# Shaping a minibinder against peptide deformylase

The target is peptide deformylase from Katanobacteria.

Target sequence: MVKKIVTYPNPILALTSQKIDFAKAGSIARLKTLVADMAETINLVKDPPAAGLSAIQIGETVRVLIARDFVYDKDTANAVAVKSYLLVNPKYISLSKEQVADWEGCLSFPNQYGKVLRHKKIKIKYQDDQGAEQRLAASGFLARVIQHELDHLDGITFNTKAIGKLIKGEELDTKLKIAD

Starting binder: MSRLERLLKEFIEQVEEDAEELKKGNYDGLSTMAIMLARMARKLKKLMLENDPSDKIIKEVEELKKKLYKYGFIQAGDTLLEALKKVEKRRSQ

Here is the predicted structure of the unmutated complex.
Amino acid sequence: MVKKIVTYPNPILALTSQKIDFAKAGSIARLKTLVADMAETINLVKDPPAAGLSAIQIGETVRVLIARDFVYDKDTANAVAVKSYLLVNPKYISLSKEQVADWEGCLSFPNQYGKVLRHKKIKIKYQDDQGAEQRLAASGFLARVIQHELDHLDGITFNTKAIGKLIKGEELDTKLKIAD
Amino acid sequence: MSRLERLLKEFIEQVEEDAEELKKGNYDGLSTMAIMLARMARKLKKLMLENDPSDKIIKEVEELKKKLYKYGFIQAGDTLLEALKKVEKRRSQ
């Protein structure tokens, strides 16, 4: 089911999300429904394009996020795939010292953008949709998306990490020299 | 040159510049690239729907869409695909 995106300043966005306990009866079935709702919701969002979604953004205070990466296969040169990651109960293993500032948007902040400093490389552990333990090393864009979404699970929205105030897309167009 | 033609030219040039950086293995600023191209695609779509683009412009937008997909700018590509579909539907009426 497509769900309504929770927008700032709704106080739900400040809540700390709870872990999914796979030992509880019905947890896998409820997770399956949640994941379907999140996937349908992220796929219908058109402007700006969504590279990630946390469960809290559809009103579910559980530690589940979706992150997407765009995989360019140099060997086939013409193949591009979107690789989706479902992270349940994600937790950092390590964070690089190197950080990179880049522009971010967020579904919970329509038409607002901010420049945010993120770790260039991260290692995380998480569970899949069956509760099996997984690890992921991410860098660049995927690392940025995961850090943004994981902050949501801790009740942290990107406006609190932005360098300066968030700006509207029209002002961003001017900064990026996009033609009127 | 029309606003549509100016924006299309700038969009093509921007994609070519971004593609050259990606070919060099430079992925710094990829989030900025994605945001910028998605916003340019929305502006182009608006102008295409407000105007009557020529067959030449439609062909150029088709090629730009293919290039966006080639370099992994899926959402900008989808925006142009949607614009092309709406223009085609309007012209068939």

Every structure and every effect on binding described here comes from computation, with no experimental measurement behind it.

## The central face of helix 2

The first design makes the substitution I35V in the binder's second helix, where Ile35 rests against the target's Trp103, Glu104 and Tyr113. It ranks lower than the starting binder, which remains the current lead. The variant cannot be placed on the target with confidence. Valine is only one carbon smaller, so the fit may depend on isoleucine's full reach.

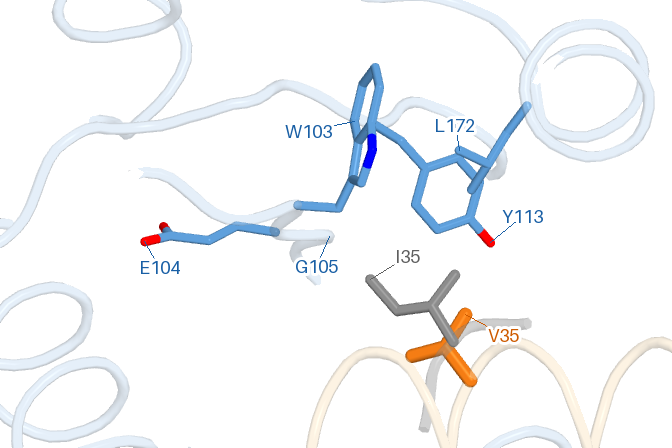
I35V beside target Trp103, Glu104 and Tyr113, with the old side chain in gray, the new one in orange and target residues in blue. Here and below, any dashes link polar atoms that lie close in one sampled model; some don't hold up in repeat predictions, and the text doesn't count them.

One turn earlier, S31H replaces a serine that touches target Phe141 and hydrogen-bonds to the backbone of Trp103, while its own backbone bonds to Asp102. The substitution is predicted to be damaging. No reliable pose emerges, and an imidazole ring is probably too bulky where the chains approach so closely.

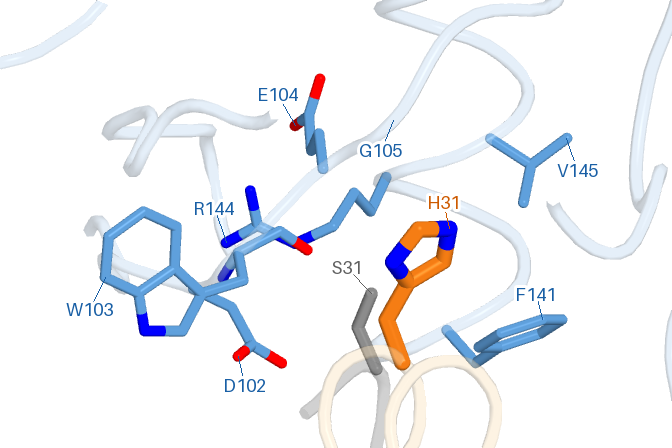
S31H among target Asp102, Trp103 and Phe141.

I35N puts an amide in place of the isoleucine lying against target Trp103, Glu104 and Tyr113. This design comes out behind in the prediction, with its placement uncertain. Burying asparagine would cost it hydrogen bonds to water, which this patch may not repay.

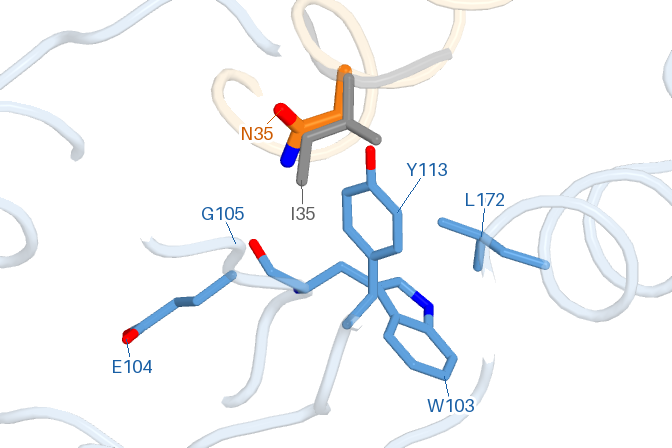
I35N laid onto the earlier design's pose, near target Trp103, Glu104 and Tyr113.

R39V removes an arginine that forms a salt bridge with target Asp173 and hydrogen-bonds to Tyr113 and the backbone of Gly169. The design underperforms in silico and has no dependable binding geometry. A short hydrocarbon side chain can supply none of those polar interactions, which likely accounts for the loss.

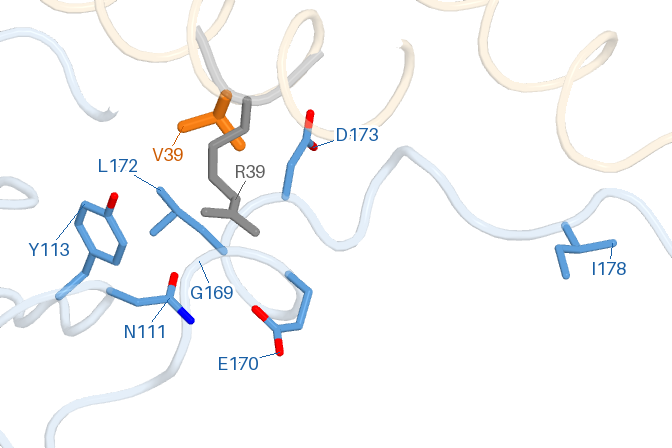
R39V facing target Tyr113, Gly169 and Asp173.

With R39K, the same arginine gives way to another positive residue opposite target Tyr113, Gly169 and Asp173. It ranks lower, so the starting binder is still the current lead. The pose is again unresolved. Charge alone seems insufficient: arginine's flat guanidinium group can bridge acceptors that lysine's single amine may not reach together.

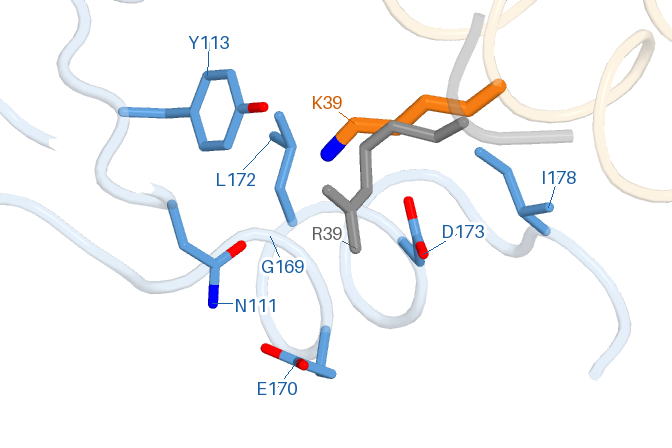
R39K with target Tyr113, Gly169 and Asp173 nearby.

## Helix 4 and the loop before helix 2

On helix 4, Q75F exchanges a glutamine that lies against target Pro49 and hydrogen-bonds to the backbone of Ala50. The substitution is predicted to be advantageous, and this design becomes the current lead. Phe75 contacts target Pro49, Ala50 and Phe70, while binder Tyr71 gains a contact with target Tyr72. Covering this nonpolar patch with a ring appears to be worth more than the lost hydrogen bond.

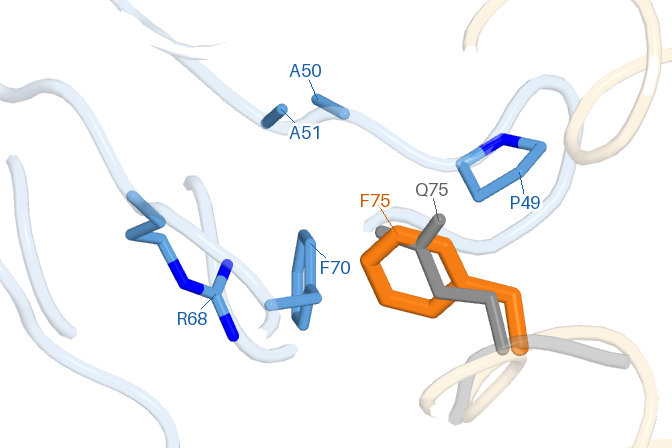
Q75F next to target Pro49, Ala50 and Phe70.

G29N adds a side chain to a loop glycine that only grazes target Asp102. The prediction is essentially unchanged, and the substitution is not kept. Asn29 makes the same marginal contact, suggesting that it has little to engage. Binder Ala38 loses its contact with target Pro49 at no evident cost.

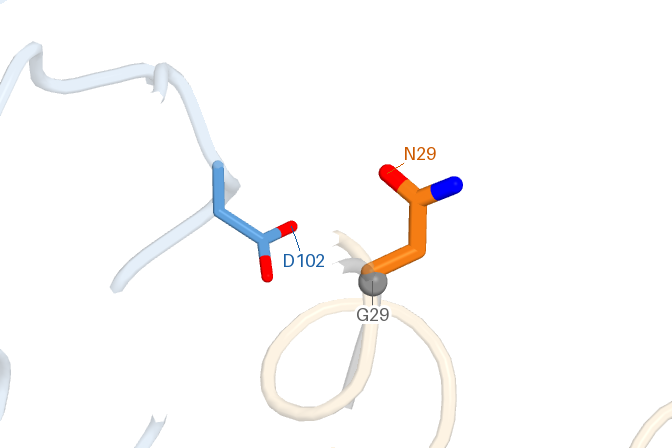
G29N alongside target Asp102.

## Around the target's Tyr113

R39I places a branched hydrocarbon where the binder's arginine links target Tyr113, Gly169 and Asp173. The design falls far behind the current lead in the prediction. No trustworthy pose is found, and the loss of arginine's polar network is again the likely cause. The size of the drop cannot be compared directly with that of R39V, which was made in the starting binder.

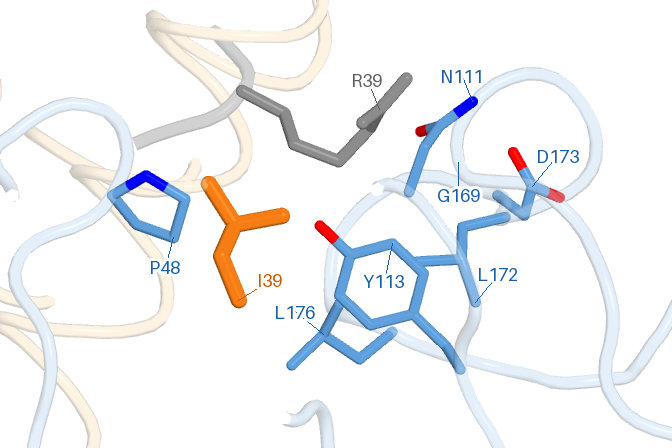
R39I opposite target Tyr113, Gly169 and Asp173.

I35L moves the branch point of the side chain that meets target Trp103, Glu104 and Tyr113, keeping its volume. In silico, it underperforms. Leu35 retains Tyr113 and reaches target Leu172 but gives up Trp103 and Glu104, and binder Thr32 loses touch with target Leu176. Taken with valine and asparagine, this suggests that the site favors isoleucine's particular shape as well as its hydrophobicity.

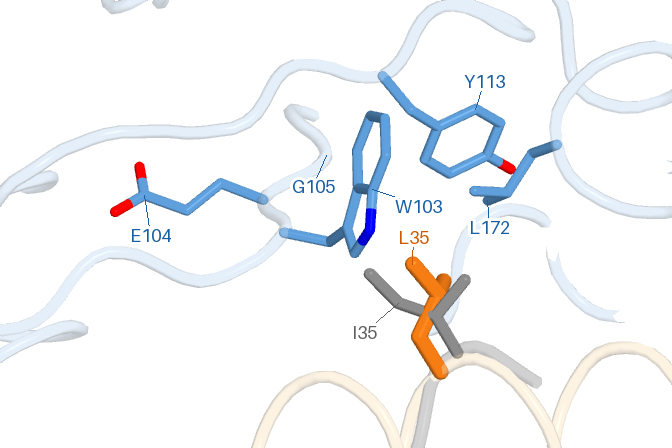
I35L amid target Trp103, Glu104, Tyr113 and Leu172.

## The flanks of the interface

Back on helix 4, I74A trims an isoleucine that touches target Phe70 and Val82. The substitution is predicted to be tolerated but brings no advantage, so Ile74 stays. Ala74 merely brushes Phe70, while binder Lys43 gains a hydrogen bond to the backbone of target Ala179. Either the lost packing matters little or the new bond offsets it.

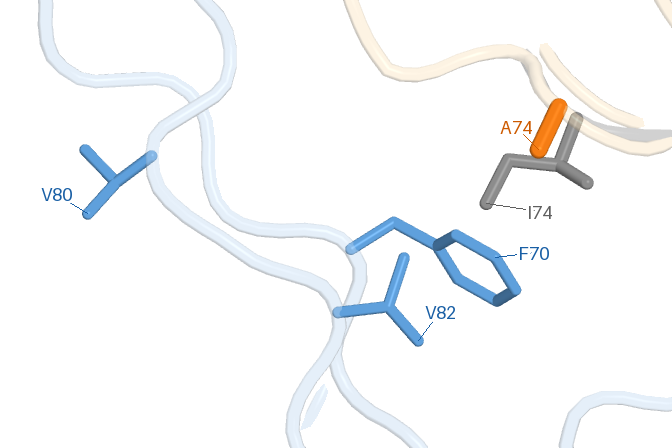
I74A near target Phe70, Val80 and Val82.

M36R changes a helix 2 methionine lying against Leu176 and Ile178, near the target's C terminus. This design outperforms the current lead in silico and replaces it, carrying Q75F along. Arg36 touches the same two residues, presumably through its aliphatic stem, and forms no new salt bridge.

Elsewhere, binder Lys23 and Lys70 pick up target Ala77 and Asn78, respectively, and binder Tyr71 trades its packing against target Tyr72 for a backbone hydrogen bond. Binder Thr32 and Phe75 lose their respective contacts with target Leu176 and Phe70. The binder may settle a little differently, but the local contacts do not explain the gain.

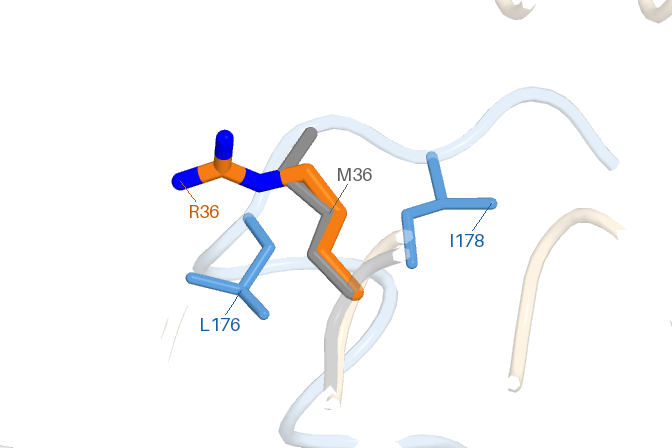
M36R against target Leu176 and Ile178.

## Helices 1 to 3

In helix 1, R6K alters an arginine that has no persistent contact with the target. The design ranks about level with the current lead and is set aside. Lys6 finds no steady partner either, which probably explains the indifference, although binder Glu10 loses its packing against target Ala179.

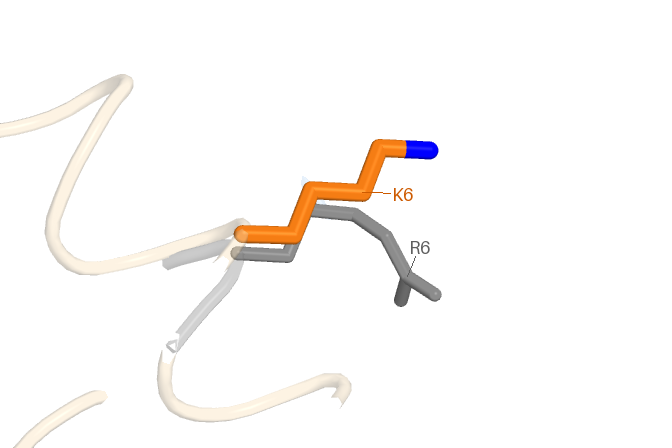
R6K, with no target residue close enough to draw.

A34L enlarges a helix 2 alanine that also lacks a steady target contact. It comes out ahead in the prediction and joins Q75F and M36R in the current lead. Leu34 reaches target Phe141, and binder Asp78 gains a contact with target Lys46. The larger side chain likely fills space that alanine leaves open beside the aromatic ring.

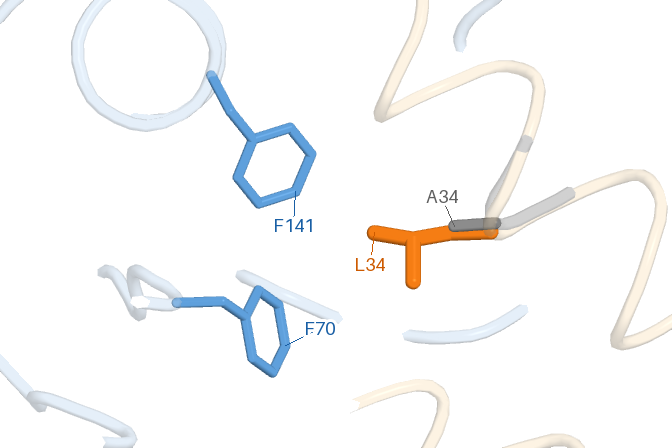
A34L with target Phe70 and Phe141.

K70S shortens a helix 3 lysine that leans on target Asn78 and shares a backbone-to-backbone hydrogen bond with Ala79. The predicted effect is neutral, and Lys70 is retained. Serine loses the Asn78 contact but preserves the hydrogen bond, so the main chain may be what matters here.

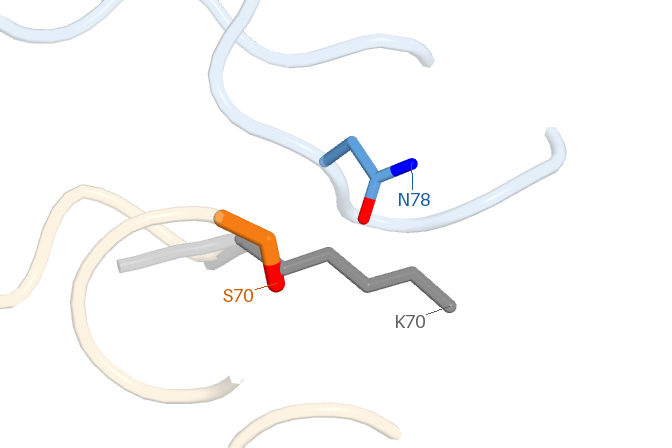
K70S beside target Asn78.

Also in helix 3, I57V takes a carbon from an isoleucine with no lasting target contact. The substitution is predicted to be tolerated, leaving the current lead as it is. Val57 likewise stays out of the interface, and the fold presumably absorbs the small change.

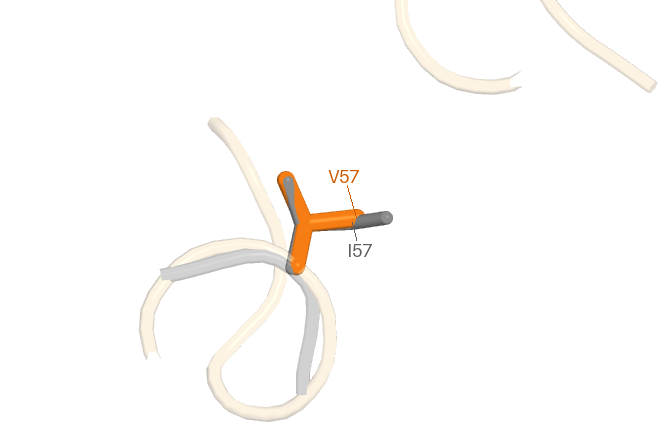
I57V, with no target residue within drawing distance.

## The whole interface

The best design overall combines Q75F, M36R and A34L. It ranks far higher than the starting binder, and its interface is predicted with confidence. In this model, binder Thr32 and Phe75 again touch target Leu176 and Phe70, respectively.

Final binder: MSRLERLLKEFIEQVEEDAEELKKGNYDGLSTMLIRLARMARKLKKLMLENDPSDKIIKEVEELKKKLYKYGFIFAGDTLLEALKKVEKRRSQ

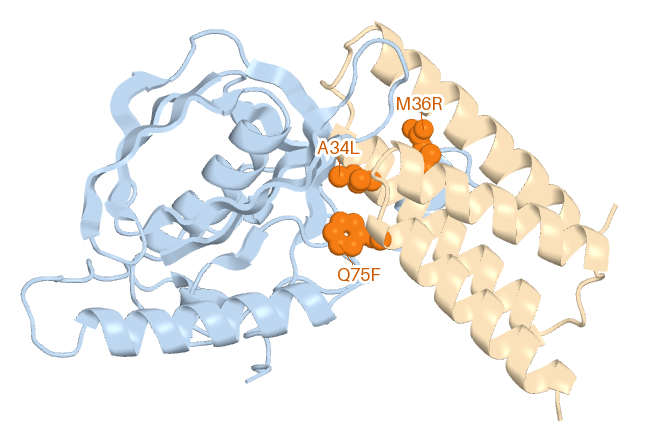
The final complex, with the target in pale blue, the binder in pale orange and the side chains changed by A34L, M36R and Q75F as orange spheres.

The predictions favor a binder anchored through helix 2, with a small serine at position 31 beside target Asp102 and Trp103, isoleucine at 35 against Trp103, Glu104 and Tyr113, and arginine at 39 joining Tyr113, Gly169 and Asp173. They disfavor histidine's bulk at 31 and every replacement tried at 35 and 39, even the conservative ones.

Around that core, they reward hydrophobic side chains that reach nonpolar target surface: leucine at binder position 34 for Phe141, and phenylalanine at 75 for Pro49, Ala50 and Phe70. Arginine is preferred to methionine at 36, for less certain reasons. The substitutions tried at binder positions 6, 29, 57, 70 and 74 make little difference. Predicted binding is best served by preserving the closely fitted core and extending the packing beside it.